The target was adenosylmethionine decarboxylase from a candidate-phylum bacterium: MNKSKKPFTGLHVLGEITTDEVEKLKSLNQTKKYIRNVIKKYNLHELGSFYYKFLEGGGFTGLVSLVESHISIHTWPELGYLTLDVYLCNYSKNNSSATKKIFGEIAMFFKPMKIIKRAIKR

The starting binder was a nanobody: QVQLQESGGGLVQAGGSLRLSCVASGRIDDDDFMVWFRQAPGKERKFVAAIYEDLTDYAESVKGRFTISRDNAKNTVHLQMNSLKPEDTAVYYCHSLDLNGNPGYWGKGTQVTVSS

Structure prediction before any mutation:
């Protein structure tokens, strides 16, 4: 086995984001397109994704499977609030900087008023 | 908790420029979300610009005119404001969204007044 390809700890960035961008919190398609562009920008490879839009006026949930791991998002327009998770493993290279930047790109898309963020090695 | 102090506001003619500064009482670095907000009279605070790592983002109303930057060695965030318009008149606030897992403070703000 090539030692540079061993699965070691990755970085998991977890966020709770408050925003006044209520229309973005309802817009599954706009968010999906933005996340796909971010994945492409950071040279990641999407294996698949699942998004579900709740009732009209409600939020949505999204799960994106990557070669390196995943991104997940869940929105509550009625609360001006979303959760965001970005996890990239360090399988063949150190992805910790990319993990932070991908979290930042998606968080900034929502023009945050408040963020509670944690970074966990796993 | 980290305290933030804004400066650099003032009265300026439309089309002019101002450079705002925000000095943090504690260390700030690339892992901190630093944001400028503004509040016009009788309005709620609104997002202006943010910086995180080497990423920047702007409200549509200020894109191309305002530039946010950070000097971590001086614990300072700047907002360069060019081509100012009367609608940019507001108190400008610097804020940290995540400083070591704790929210920062809102400062007193710095007044920017753009006369026509």
């Amino acid at each position: 086995m090539n030692k540079s390809k061993k699965p070691f700890t990755g970085l998991h960035v977890l966020g709770e984001i408050t925003t006044d961008e209520v229309e973005k919190l309802k817009s599954l398609n706009q968010t999906k397109k933005y996340i796909r562009n971010v994945i492409k920008k950071y040279n990641l490879h999407e294996l698949g994704s699942f998004y579900y839009k709740f009732l009209e006026g409600g939020g949505f949930t999204g799960l994106v499977s990557l070669v390196e791991s995943h991104i997940s998002i869940h929105t509550w327009p009625e609360l001006g609030y979303l959760t965001l998770d970005v996890y990239l493993c360090n399988y063949s290279k150190n992805n910790s900087s990319a993990t932070k930047k991908i979290f930042g790109e998606i968080a900034m898309f929502f023009k945050p008023m408040k963020i509670i963020k944690r970074a966990i090695k796993r | 908790q980290v305290q933030l102090q804004e400066s650099g506001g003032g009265l300026v003619q439309a089309g002019g420029s101002l450079r705002l500064s925000c000095v943090a009482s504690g260390r700030i670095d690339d892992d901190d979300f630093m944001v400028w907000f503004r509040q016009a009279p009788g309005k709620e605070r609104k997002f202006v610009a943010a910086i995180y790592e080497d990423l920047t983002d702007y409200a549509e109303s200020v894109k191309g005119r305002f530039t946010i930057s950070r000097d971590n060695a001086k614990n300072t965030v700047h907002l360069q404001m060019n081509s100012l318009k009367p609608e940019d008149t507001a108190v400008y606030y610097c804020h940290s969204l995540d400083l070591n897992g704790n929210p920062g403070y809102w400062g007193k703000g710095t007044q920017v007044t753009v006369s026509s």

The site comprised a target helix running through K100, K101, G104, E105 and M108, a loop at K111 and P112, and a strand from M113 to K117, offering hydrophobic side chains bordered by lysines. Numbering is sequential along each chain and follows no antibody scheme. All structures and outcomes here were computed from models of the interface, not measured.

## Trial 1: Position 100

The first substitution was N to R at position 100 in CDR3, where the asparagine had no consistent target contact. The calculation favored it, and it entered the running best. The arginine found no steady partner either, so the contacts do not explain the gain.

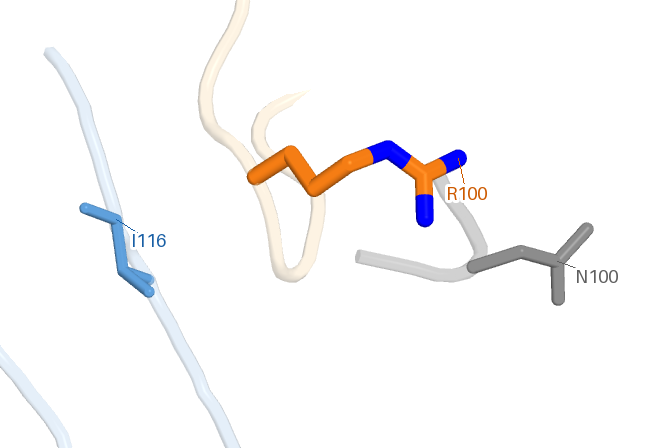
N to R at position 100 near target I116, with the old binder overlaid on the new pose (old side chain gray, new orange, target blue). Each close-up shows one of several predicted models, with close polar atoms joined by dashes; the text counts only contacts that most of the models share.

## Trial 2: Positions 54, 98 and 101

This trial combined D to R at position 54, D to K at 98 and G to T at 101. Binder D54 had formed a salt bridge with target K101, while the other two grazed the strand. The set was strongly disfavored. R54 and T101 made no steady contact, and K98 only brushed target I115. Replacing acids with bases beside lysines probably hurt, though no substitution was isolated.

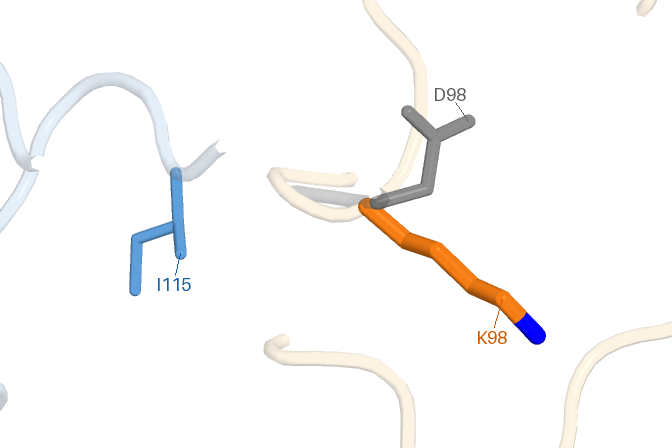
D to K at position 98, beside target I115.

## Trial 3: Position 52

Y to W at position 52 enlarged a CDR2 ring that had rested on target G104 and M108. The calculation came down heavily against it. The tryptophan lay against target K100, K101 and G104, and binder A50 reached M108. However, binder D31 and F33 both lost target K117, and F33 also lost F103, suggesting that the larger ring shifted the binder's seating.

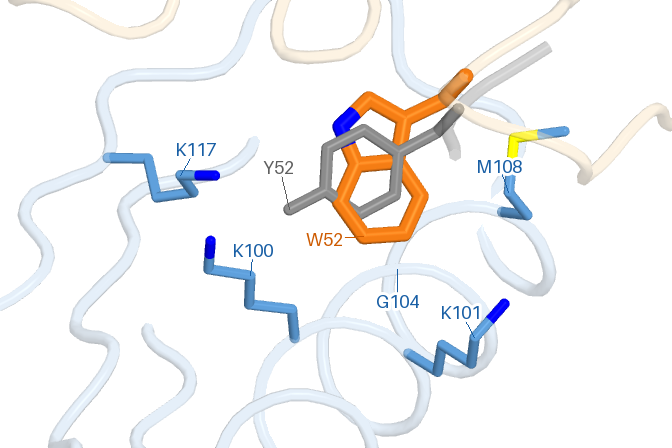
Y to W at position 52, with target K100, K101, G104, M108 and K117.

## Trial 4: Positions 31, 55 and 97

Next came D to K at position 31, L to Y at 55 and L to A at 97. Binder D31 had paired with target K117, L55 had lain along the helix, and L97 had covered target P112 through I115. This variant was strongly disfavored and could not be placed reliably on the target. Charge reversal, added bulk and lost packing could each have contributed.

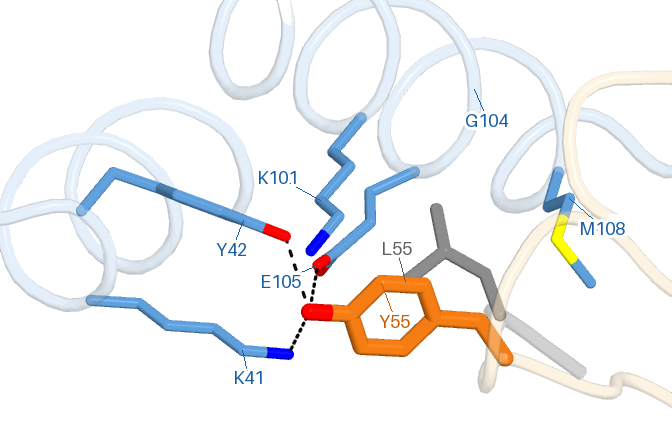
L to Y at position 55, with target K101, G104, E105 and M108.

## Trial 5: Position 97

L to R at position 97 changed only the leucine covering target P112 through I115. It was disfavored by a wide margin, and no dependable binding pose emerged. A long, charged side chain probably suited this largely nonpolar patch poorly.

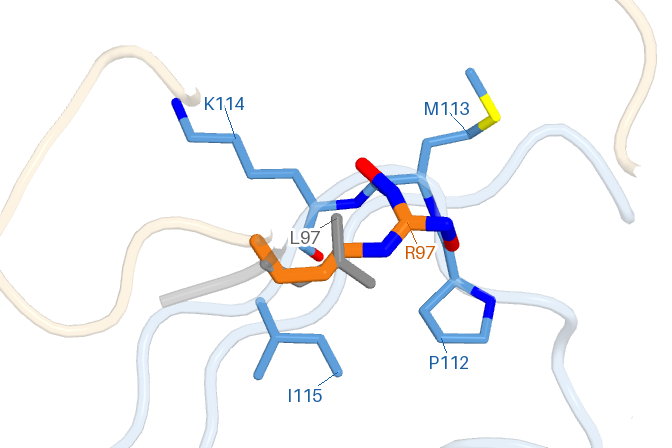
L to R at position 97, with target P112 through I115.

## Trial 6: Positions 52, 53 and 97

Y to A at position 52 came with E to R at 53 and L to T at 97. Binder Y52 had touched target G104 and M108, E53 had skimmed K100, and L97 had sat on the loop and strand. The calculation strongly disfavored the combination and left its placement uncertain. Trimming two hydrophobic contacts while adding positive charge was a plausible cause.

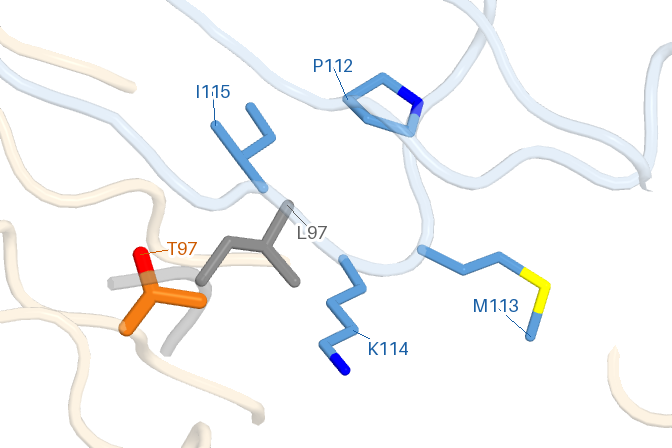
L to T at position 97, overlaid on the earlier pose, with target P112 through I115.

## Trial 7: Positions 31, 95 and 98

The substitutions were D to W at position 31, H to M at 95 and D to M at 98. Binder D31 had bridged to target K117, while H95 and D98 lightly touched the strand. The result was heavily disfavored. M98 settled on target I115 and K117, and binder D32 took over the salt bridge, but W31 found no partner and M95 only grazed M113. Binder F33 lost target K117 and D57 lost M108, losses that may have outweighed the new contacts.

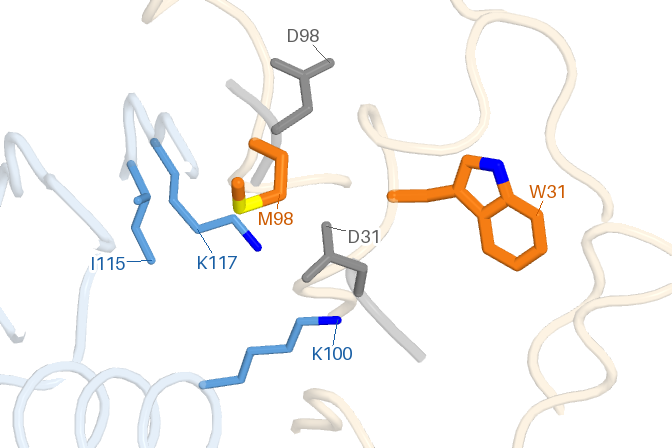
D to M at position 98 and D to W at 31, with target K100, I115 and K117.

## Trial 8: Position 55

L to H at position 55 replaced the leucine lying against target K101, G104, E105 and M108. The calculation strongly disfavored it and gave no convincing pose. A rigid, polar ring probably fitted the helix less well than an aliphatic chain.

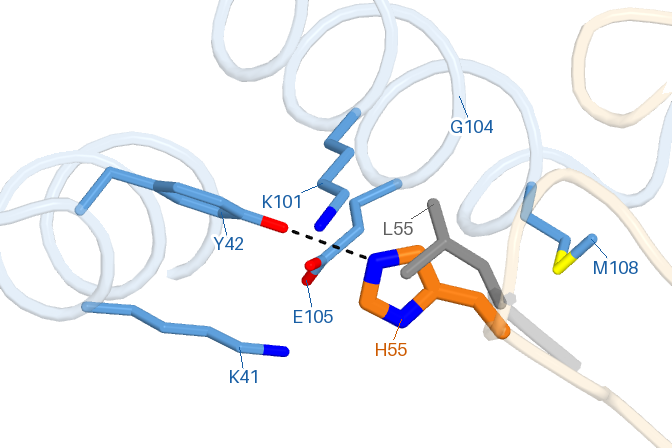
L to H at position 55, with target K101, G104, E105 and M108.

## Trial 9: Position 53

E to N at position 53 removed an acid that had only brushed target K100. This was strongly disfavored. The asparagine leaned on target K101, binder D31 switched its salt bridge from K117 to K100, and F33 lost K117. The negative charge may have helped orient the binder among these lysines.

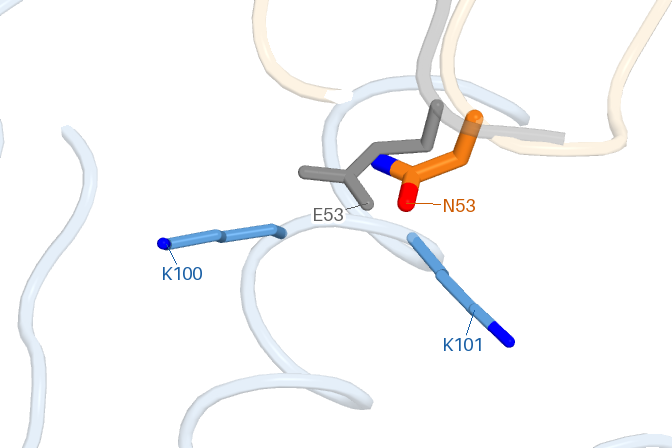
E to N at position 53, with target K100 and K101.

## Trial 10: Positions 52, 97 and 103

Y to W at position 52 returned, alongside L to I at 97 and P to K at 103. Binder Y52 had contacted target G104 and M108, L97 had covered P112 through I115, and P103 had rested on K114. The calculation favored the trio, and all three joined the running best.

W52 now spanned target K101, G104 and M108, I97 kept P112, M113 and I115, and binder K103 had no steady partner. Binder E53 gained a salt bridge to target K101, and H95 a hydrogen bond to the M113 backbone, although D31 and F33 let go of K117. Since tryptophan alone had been strongly disfavored, its companions probably permitted a different seating, but no single substitution can take the credit.

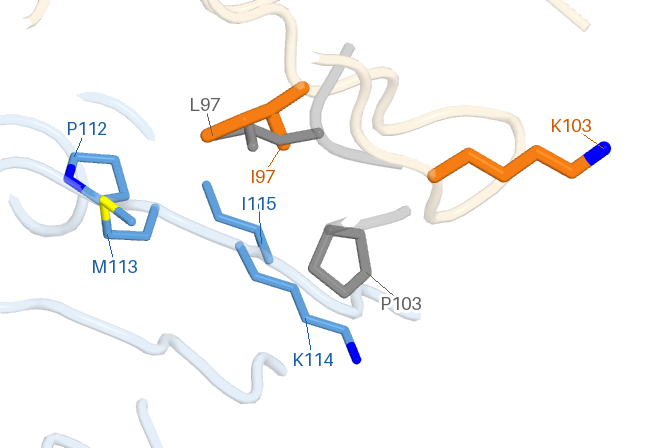
L to I at position 97 and P to K at 103, with target P112 through I115.

## Trial 11: Position 104

G to T at binder position 104 added a side chain where there had been no steady contact. The substitution was favored and carried forward. The threonine packed against target K114, and binder D57 touched M108. It may have restored the support that binder P103 once gave the strand.

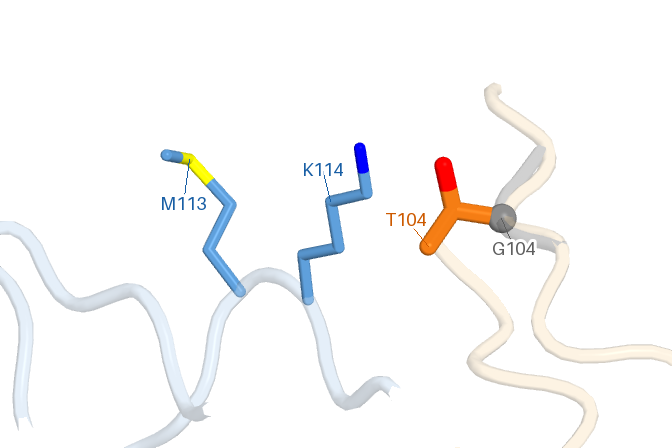
G to T at position 104, with target M113 and K114.

## Trial 12: Position 102

N to L at position 102 replaced an asparagine that lay against target I116 and K117 and hydrogen-bonded to the K117 backbone. The calculation sharply disfavored the leucine, and the complex became uncertain. Leucine's side chain cannot make that bond, which likely mattered.

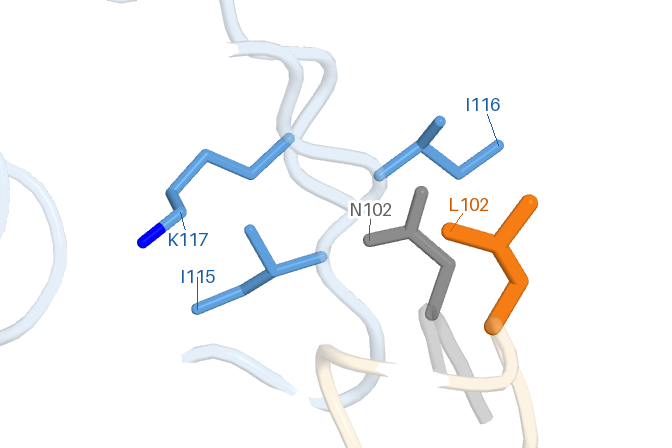
N to L at position 102, with target I115, I116 and K117.

## Trial 13: Position 53

E to D at position 53 shortened the acid paired with target K101. The calculation was essentially indifferent, so the running best stood. Aspartate kept the salt bridge and packed against the same lysine, suggesting that charge mattered more than length.

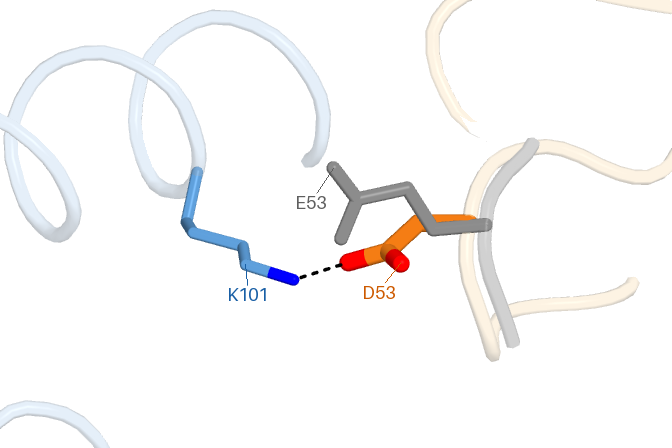
E to D at position 53, with target K101.

## Trial 14: Position 55

L to M at position 55 exchanged a leucine that by now touched only target E105. It was neither favored nor disfavored, and was not kept. Methionine reached both E105 and M108, and its flexible, nonpolar chain was probably a fair stand-in for leucine.

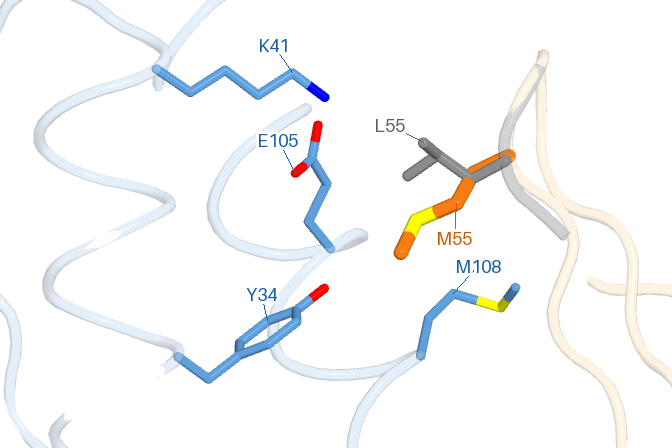
L to M at position 55, with target Y34, K41, E105 and M108.

## Trial 15: Positions 53, 98 and 103

E to D at position 53 was combined with D to S at 98 and K to E at 103. Of the old residues, only E53 had a steady partner, target K101. The outcome was about level, leaving the running best unchanged. D53 preserved the salt bridge and the other two remained unengaged, which probably explained the tolerance.

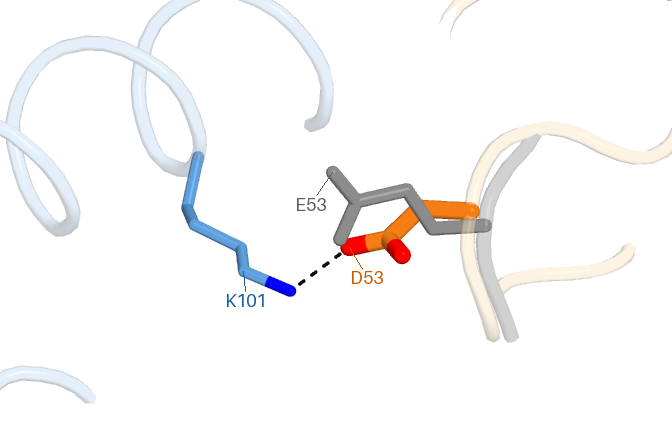
E to D at position 53, beside target K101.

## Trial 16: Position 95

H to L at position 95 replaced a histidine that touched target M113 and hydrogen-bonded to its backbone. The calculation showed no real preference, and histidine stayed. Leucine retained the packing without the bond. Binder F33 and E53 gained contacts on the helix, while D57 lost target M108 and T104 lost K114, so the changes may have balanced.

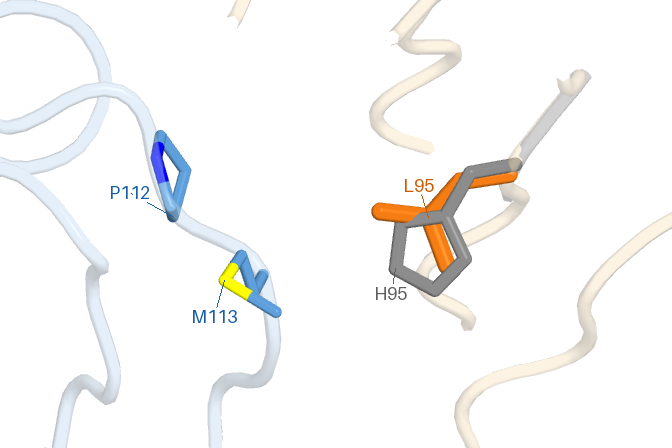
H to L at position 95, with target P112 and M113.

## The resulting design

The overall best, strongly favored by the calculation over the start, was: QVQLQESGGGLVQAGGSLRLSCVASGRIDDDDFMVWFRQAPGKERKFVAAIWEDLTDYAESVKGRFTISRDNAKNTVHLQMNSLKPEDTAVYYCHSIDLRGNKTYWGKGTQVTVSS

It carried Y to W at position 52, L to I at 97, N to R at 100, P to K at 103 and G to T at 104, and its interface was predicted with confidence.

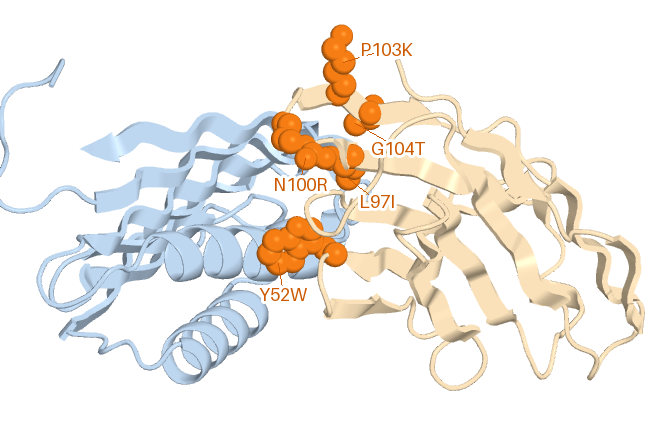
The final complex, with the target pale blue, the binder pale orange and the substituted side chains as orange spheres.

## What this target wants

The predictions favored a hydrophobic center with acids facing the target's lysines. Binder F33 spanned helix and strand, and position 97 suited a branched aliphatic residue against target P112, M113 and I115. Along the helix, position 55 accepted leucine or methionine, and 53 either acid opposite target K101. Position 52 was aromatic, with tryptophan favored only in combination.

Along the strand, the models favored binder N102 for its backbone hydrogen bond and T104 against target K114, whereas the bond from H95 appeared dispensable. In the untested framework, F37, R45 and W106 surrounded target M113 and F47 met K111, which also paired with CDR2 D57.

The predictions argued against arginine at 97, histidine at 55, asparagine at 53 and leucine at 102. Less certainly, because they were tried only in combinations, they also discouraged swaps of acids for bases near this lysine-rich surface.